# Mutating a nanobody against a Marinicauda GAF domain

The nanobody covered a mostly helical surface on a GAF domain-containing protein from Marinicauda, where aliphatic and aromatic side chains lay alongside a few polar and charged ones. All structures and outcomes described here were computed, and none was measured in an experiment.

Target sequence: MASMTDAERVAALRRYQVLDTDPDPRFQAITNTAAIALDVPIALVTLVDESRQWFKARHGLDVCETEREISFCTHAIVSTEPFIVEDAASHPVFKNNPLVTGHPFIRFYAGIPLIDKQGAALGTFCIIDAQPRTLKDDELTMLFGFAQFAMTALTAHRQKIEMETDSSLRTGS

Starting nanobody: QVQLVESGGGLVQAGGSLRLSCAASGFIENFLIRAWYRQAPGKEREWVAAILLNGDSKKYADSVKGRFTISRDNAKNTVYLQMNSLKPEDTAVYYCYVFDEGAYWGQGTQVTVSA

Backbone model:
């Protein structure tokens, strides 16, 4: 993370071949279950591409992507630590953000960066609420768990693609 | 491999009670969430209640709060849904759900509440 350029990070993300793919029940189950478990209206598996954040899975939000510049996730991927905004309306960076002043009227954001074995921050697993909130320790632990499930699903997706590519080349050769 | 078997469904008059059971085979230890969903004919499946094992926290959909209670018996690896003050609107197939790295669903048990 700290030694990786954004161009290298985006290249790593694109090797997953997950952007613009069809909905996947595994990822959707993660977001749906997290929304119940953490009592939030919105839960997302986000992938931060060069100019957009794209939602591999979403609960409680109808759009499938936003511009990167207005995303909270762009701020979350600069570190390996959780990125938490307890009240976006009072936050000097976010108070005038279009997602705060308009729909979905974000007040609370918590995001865990999805970091692969090579250290690339692909995006986040995040939860969002229209009400300010402070996470309890057990809720934060749960959020890490869902993020780990999301990263495991991304790794499995990449491995399946790589195995299919390798098998096709060997069979053809 | 997790397998889920629901039981306890049936026909009951409005105002009555039923208790659903979901027995799980195969052990799920880590970040486990167990839940009940239901699906009425022609409607989307909806969440009803959940129990979180890392904190033993219980959550309920607004439509069932105060009437339904989720509980567990870890020794039997079983989750229960106690349904009181049943209404015709509660008529549905009820599904047991477990999440542990992936989603697992039971076969469903029919609950019918007559007026």
């Amino acid at each position: 993370m700290a030694s990786m350029t954004d161009a290298e990070r985006v290249a790593a993300l694109r090797r997953y071949q997950v952007l613009d793919t069809d909905p996947d029940p595994r990822f959707q189950a993660i977001t749906n279950t997290a929304a119940i478990a953490l009592d939030v209206p919105i839960a997302l598996v986000t992938l931060v591409d060069e100019s957009r954040q794209w939602f591999k899975a979403r609960h409680g939000l109808d759009v499938c992507e936003t511009e990167r510049e207005i995303s909270f996730c762009t701020h979350a991927i600069v570190s390996t630590e959780p990125f938490i905004v307890e009240d976006a309306a009072s936050h000097p960076v976010f108070k005038n953000n279009p997602l705060v002043t308009g729909h979905p009227f974000i007040r609370f954001y918590a995001g865990i960066p999805l970091i692969d074995k090579q250290g690339a921050a692909l995006g986040t697993f995040c939860i969002i609420d229209a009400q300010p909130r402070t996470l309890k320790d057990d809720e934060l632990t749960m959020l890490f768990g869902f993020a780990q499930f999301a990263m495991t699903a991304l790794t499995a997706h990449r491995q399946k693609i790589e195995m299919e590519t390798d098998s096709s080349l060997r069979t053809g050769s | 491999q997790v397998q889920l078997v629901e039981s306890g469904g049936g026909l009951v008059q409005a105002g009555g009670s039923l208790r659903l059971s979901c027995a799980a085979s195969g052990f799920i230890e880590n970040f486990l969430i167990r839940a009940w969903y239901r699906q009425a004919p022609g409607k989307e499946r909806e969440w009803v209640a959940a129990i979180l094992l890392n904190g033993d926290s219980k959550k309920y959909a607004d439509s069932v709060k105060g009437r339904f209670t989720i509980s567990r018996d870890n020794a039997k690896n079983t989750v229960y849904l106690q349904m009181n003050s049943l209404k015709p609107e509660d008529t549905a197939v009820y599904y047991c759900y477990v999440f542990d790295e992936g989603a697992y669903w039971g076969q469903g048990t029919q609950v019918t509440v007559s007026a």

Residues are numbered sequentially along each chain, without an antibody numbering scheme.

At the start, the binder's Phe99 in CDR3 lay against target Ala29, Ile30, Thr33, Phe146 and Phe149. In the same loop, Tyr97 hydrogen-bonded to target Thr33 and Glu101 rested on target Phe149. From CDR2, Leu52 and Lys59 met target Ala37, with Leu52 also reaching target Met142. CDR1 Ile33 touched target Thr33, and framework Trp47 covered target Ile36.

## Step 1: L52E/N54D/Y97F/E101L

Combining L52E/N54D in CDR2 with Y97F/E101L in CDR3 gave a large predicted loss. No reliable pose emerged, leaving only the old contacts to reason from. The mutations put a charge where leucine had met target Ala37 and Met142, added an acid near target Asp138, and removed the hydroxyl bonded to target Thr33. Any of these could have contributed.

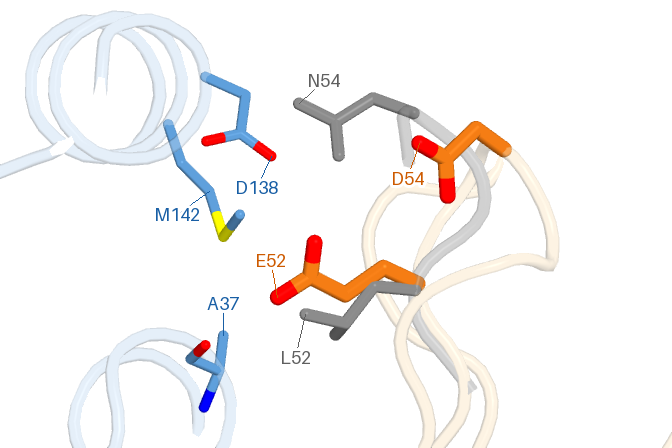
L52E and N54D laid onto the earlier pose near target Ala37, Asp138 and Met142, with old side chains gray, new ones orange and target residues blue. Dashes in these pictures mark polar contacts in a single prediction; some don't hold up in repeat predictions, and the text doesn't count them.

## Step 2: L52I/F99V

With L52I/F99V, the nanobody ranked far lower and could not be placed with confidence. Both mutations preserved hydrophobicity, but valine was probably too short to span the target patch that Phe99 had covered. Altered branching at binder position 52 may also have mattered.

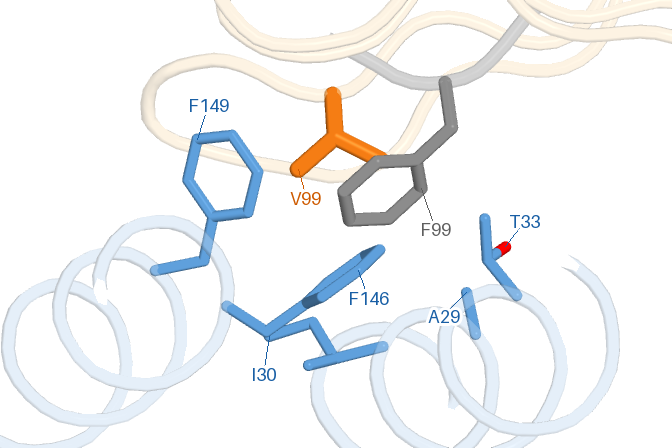
F99V with target Ala29, Ile30, Thr33, Phe146 and Phe149.

## Step 3: F31Y/F99G

The F31Y/F99G variant was predicted to bind much more weakly, and its pose was uncertain. Phe31 in CDR1 had made no lasting contact, so the likelier cause was Gly99, which removed the aromatic ring and could have loosened CDR3.

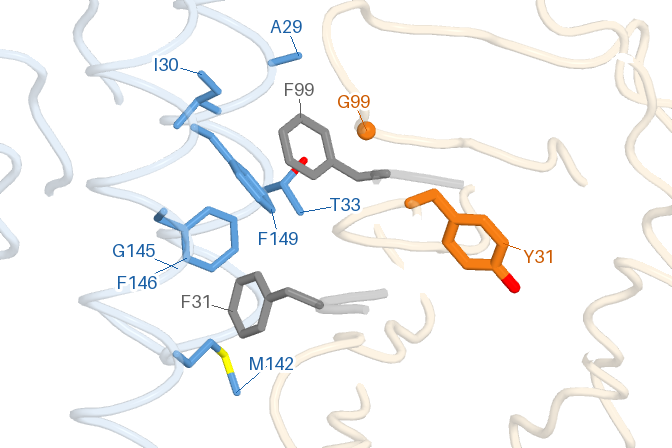
F99G and F31Y with target residues including Thr33, Met142, Phe146 and Phe149.

## Step 4: I33R/A50P

I33R/A50P, in CDR1 and CDR2, was predicted to impair binding severely. There was no dependable pose to inspect. Arginine brought a long, charged chain where isoleucine had met target Thr33, while proline may have distorted the binder's backbone at a position that had only grazed target Ile36.

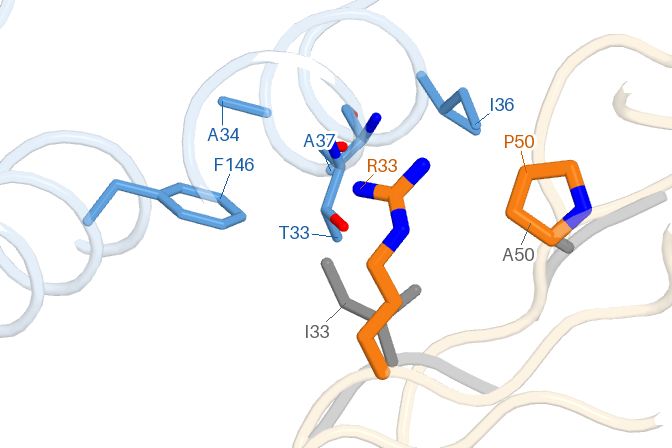
I33R and A50P overlaid on the earlier pose near target Thr33, Ile36 and Ala37.

## Step 5: I33S/E101K

A large predicted loss followed I33S/E101K, so the starting sequence remained the working design. The variant had no convincing pose. Serine offered less nonpolar surface to target Thr33, and lysine reversed the charge beside target Phe149, but their effects could not be separated.

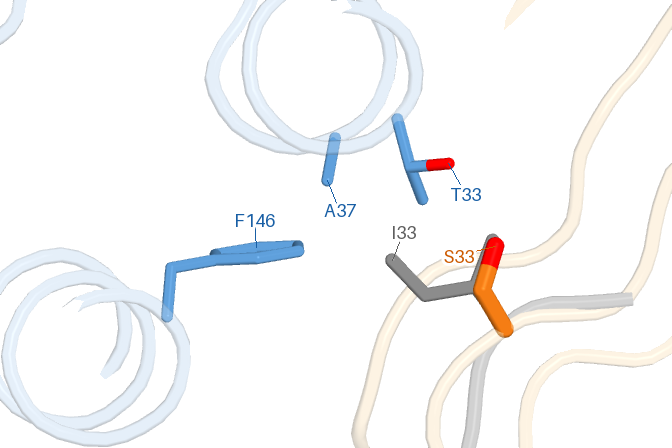
I33S overlaid on the earlier pose with target Thr33, Ala37 and Phe146.

## Step 6: S57K/G102E

The S57K/G102E variant was predicted to bind much more tightly and became the working design. Neither original residue had held a steady contact. The new Lys57 in CDR2 was long enough to form a salt bridge with target Asp138, a plausible source of the gain. Glu102 in CDR3 found no consistent partner, although a contribution from it could not be excluded.

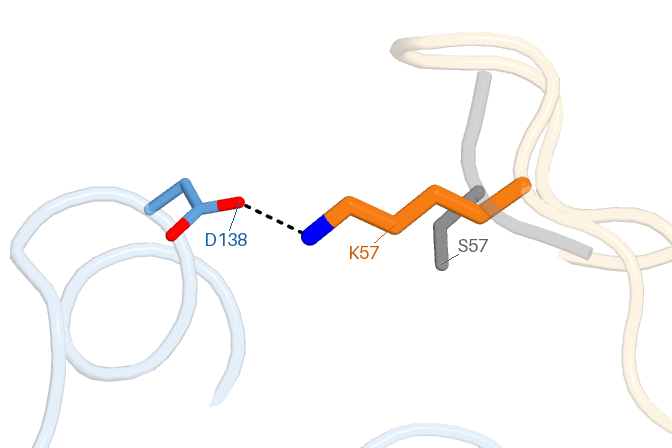
S57K with target Asp138.

## Step 7: L52Y/E101R

L52Y/E101R ranked lower than the new working design and was dropped. Binder Tyr52 still met target Ala37, and Arg101 still lay on target Phe149. Binder Ile33 picked up target Ala37, while Lys59 left that residue for a salt bridge with target Asp39. These contacts did not readily explain the loss.

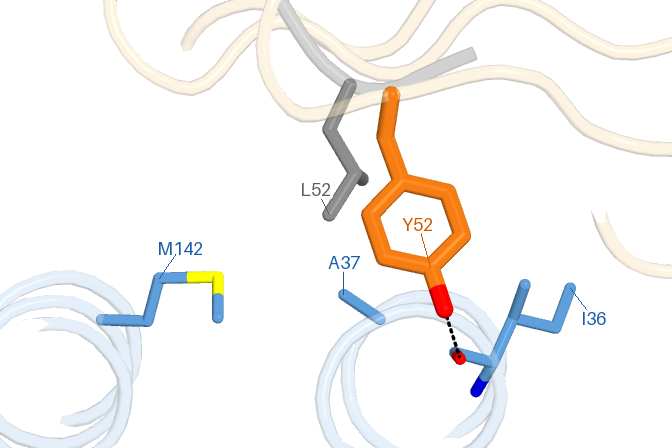
L52Y with target Ile36, Ala37 and Met142.

## Step 8: L32V/I33M/G55N/D100Q

Spread over all three CDRs, L32V/I33M/G55N/D100Q produced a predicted gain and was carried forward. Binder Met33 kept the isoleucine's contacts with target Thr33 and Ile36. Val32 gave up a marginal contact with target Phe149, Asn55 just reached target Asp138, and binder position 100 remained without a partner.

The clearer changes lay elsewhere: binder Lys59 formed a salt bridge with target Asp39, and Glu102 settled against target Arg26. The mutations may together have adjusted how the nanobody sat, and none could be credited alone.

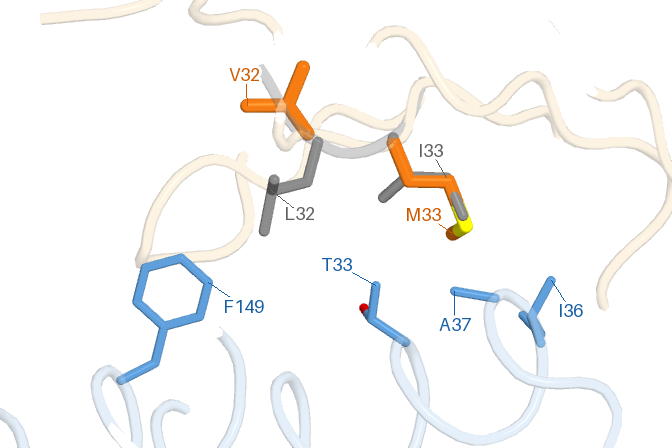
I33M and L32V with target Thr33, Ile36, Ala37 and Phe149.

## Step 9: K57R/Y97K/F99H/E101D

After K57R/Y97K/F99H/E101D, the nanobody was predicted to bind far worse, with no trustworthy pose. CDR3 lost the tyrosine bonded to target Thr33, and its phenylalanine became a smaller, more polar ring. Aspartate shortened binder Glu101, which by then bridged to target Arg26. Binder Lys57 had been lying near target Lys136, and arginine retained that like charge.

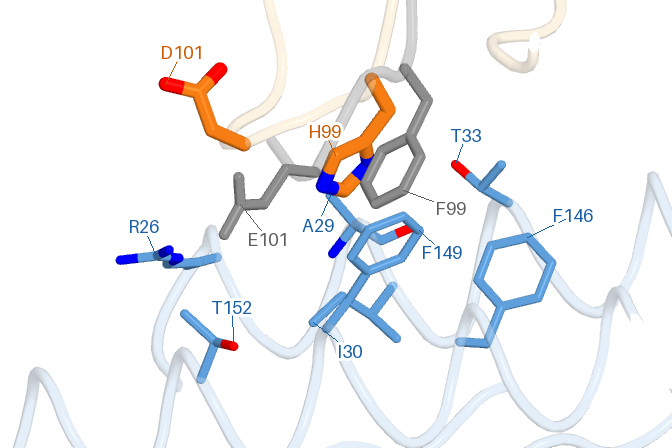
F99H and E101D overlaid on the earlier pose near target Arg26, Thr33, Phe146 and Phe149.

## Step 10: K59I/Y97S

K59I/Y97S ranked far lower, and its placement was unresolved. Binder Lys59 had laid its hydrocarbon stem along target Ile36 and Ala37 while its charged tip paired with Asp39. Isoleucine could supply only the nonpolar part, and Ser97 was probably too short to keep the hydrogen bond to target Thr33.

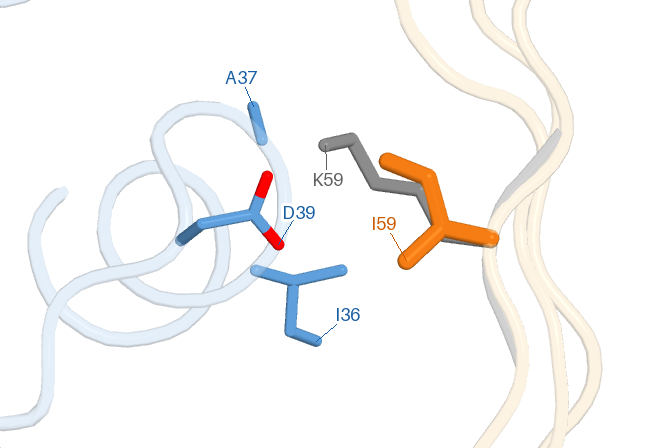
K59I overlaid on the earlier pose with target Ile36, Ala37 and Asp39.

## Step 11: A50L/L52P

The CDR2 pair A50L/L52P was predicted to impair binding. The larger Leu50 reached target Ile36 and Ala37, but Pro52 lost target Ala37 and only brushed Met142. Binder Met33 shifted from target Ile36 to Ala37 and Met142, and binder Lys59 lost its nonpolar contacts. Lys57 regained its salt bridge with target Asp138, apparently too little to offset the rearrangement.

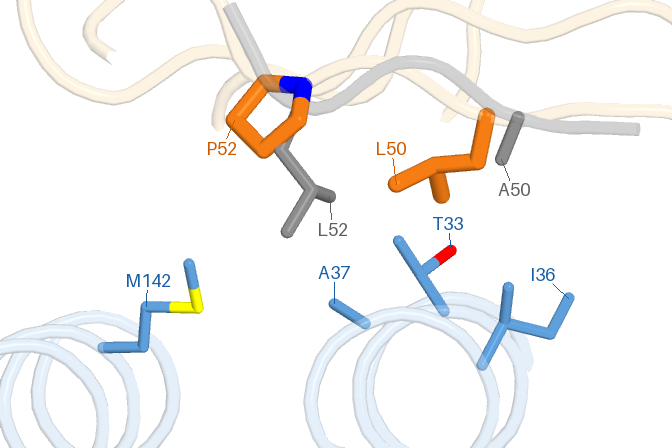
A50L and L52P with target Thr33, Ile36, Ala37 and Met142.

## Step 12: L52M/K59N/F99S/E102W

L52M/K59N/F99S/E102W brought a large predicted loss and left no credible pose. A small polar serine replaced the binder's central ring, and the charges that had paired with target Asp39 and Arg26 disappeared. Both hydrophobic and electrostatic complementarity probably suffered.

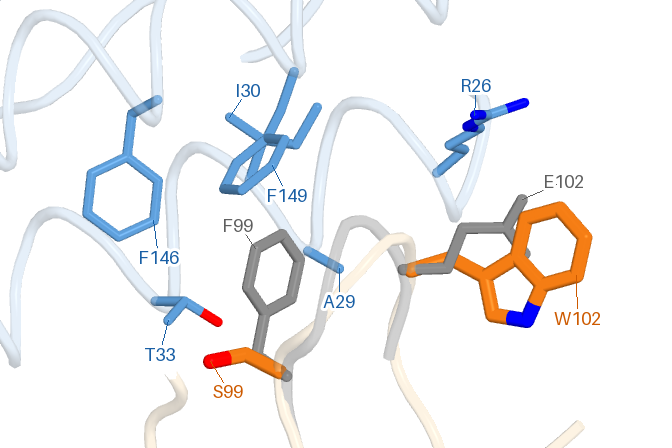
F99S and E102W overlaid on the earlier pose near target Arg26, Ile30, Phe146 and Phe149.

## Step 13: F31Y/K59Y/Y97N/E102L

With F31Y/K59Y/Y97N/E102L, the design was predicted to bind much more weakly. Its pose was uncertain even though Phe99 remained. Losing the partners of target Asp39 and Arg26, along with the tyrosine at target Thr33, offered a likely explanation. Binder Phe31, which then lay on target Met142 and Gly145, also acquired a hydroxyl.

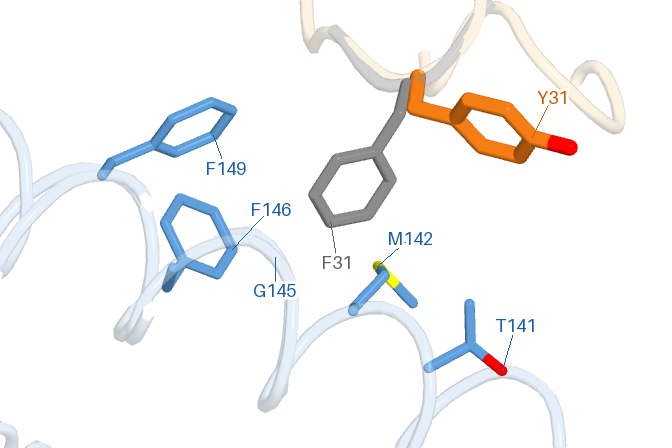
F31Y overlaid on the earlier pose near target Met142, Gly145 and Phe146.

## Step 14: K57V/E101R

The K57V/E101R variant was predicted to bind worse. Val57 removed the like charge near target Lys136 but made no stable contact. Arg101 stayed on target Phe149 while losing the glutamate's salt bridge to Arg26. Binder Glu102 also left target Arg26, and Lys59 lost its bridge to target Asp39. Repulsion between the two arginines was a plausible cause, consistent with the predicted losses when position 101 turned positive in steps 5 and 7.

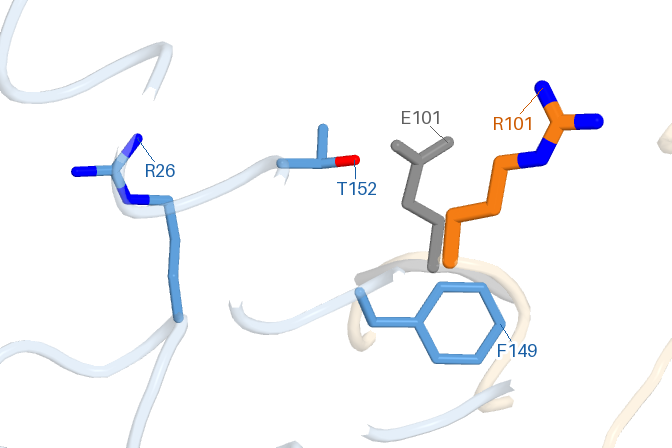
E101R with target Arg26, Phe149 and Thr152.

## Step 15: K59I/F99P/E101G/E102Y

K59I/F99P/E101G/E102Y ranked far lower, leaving the step 8 sequence as the working design. The complex could not be modelled reliably. The binder lost its central ring, both acids facing target Arg26 and the lysine facing target Asp39. Proline and glycine may also have reshaped CDR3.

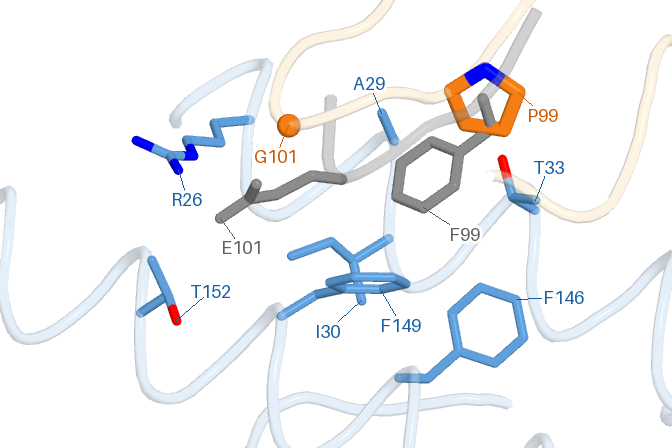
F99P and E101G overlaid on the earlier pose near target Arg26, Thr33, Phe146 and Phe149.

## Step 16: F31I/K58L

F31I/K58L was predicted to improve binding, and both mutations entered the working design. Ile31 gave up the phenylalanine's contacts with target Met142 and Gly145, while CDR2 position 58 had no regular partner before or after. The neighbouring Lys59 gained a hydrogen bond to the backbone of target Ala37. The benefit may have been indirect, since contacts at the mutated positions did not account for it.

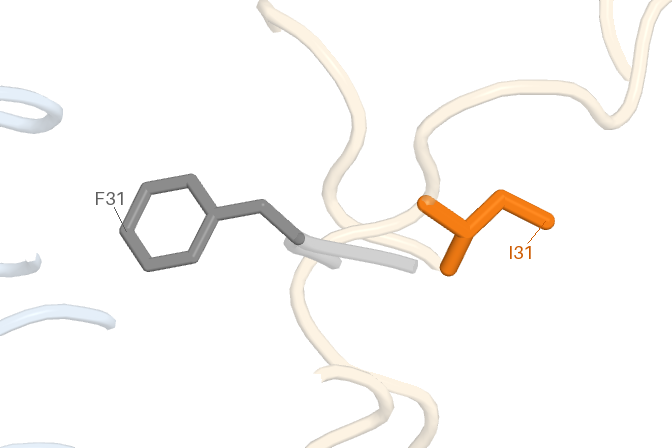
F31I with the old binder laid onto the new pose and no target residue close enough to draw.

## Step 17: L52Y/K59F

L52Y/K59F gave a large predicted loss and was not kept. Binder Tyr52 retained contact with target Ala37 and Met142, Phe59 lay on target Ile36 and Ala37, and Met33 gained target Ala37. However, phenylalanine could make neither the lysine's hydrogen bond to the target backbone nor its salt bridge with target Asp39. Binder Glu102 also lost its bridge to target Arg26. Nonpolar contact apparently could not replace these polar links.

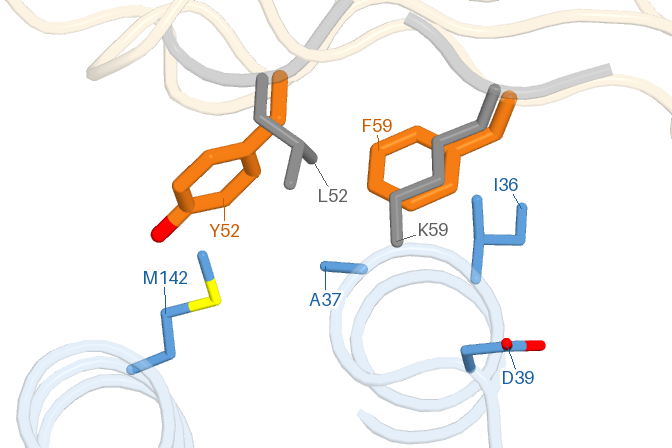
K59F and L52Y with target Ile36, Ala37, Asp39 and Met142.

## The final design

The best design came from step 16 and ranked far higher than the start, with a confidently predicted interface. It carried F31I/L32V/I33M/G55N/S57K/K58L/D100Q/G102E.

Final sequence: QVQLVESGGGLVQAGGSLRLSCAASGFIENIVMRAWYRQAPGKEREWVAAILLNNDKLKYADSVKGRFTISRDNAKNTVYLQMNSLKPEDTAVYYCYVFQEEAYWGQGTQVTVSA

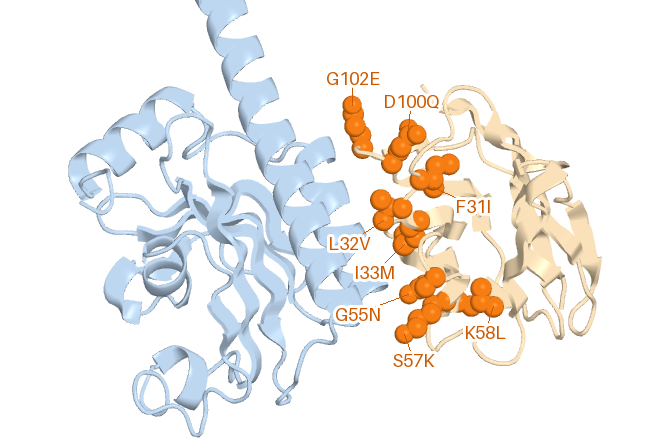
The final complex, with the target pale blue, the binder pale orange and side chains that differ from the start as orange spheres.

## What this target wants from a binder

The predictions favored a hydrophobic centre, with binder Phe99 against target Ala29, Ile30, Thr33, Phe146 and Phe149, and binder Tyr97 hydrogen-bonded to target Thr33. Nonpolar binder side chains completed the cover: Val32 on target Phe149, Met33 and Trp47 on target Ile36, and Leu52 on target Ala37 and Met142.

Around that centre, they favored complementary charges. Binder Lys59 engaged target Ile36, the Ala37 backbone and Asp39. Glutamates suited binder positions 101 and 102, the first finishing on target Phe149 and the second paired with target Arg26. Binder Lys57 arrived with a large predicted gain, but its bridge to target Asp138 did not persist.

The predictions disfavored replacing binder Leu52, Lys59, Tyr97, Phe99 or Glu101, putting arginine or serine at position 33, and introducing proline at the interface. Every such variant carried other mutations too, so these preferences remain inferences from combined changes.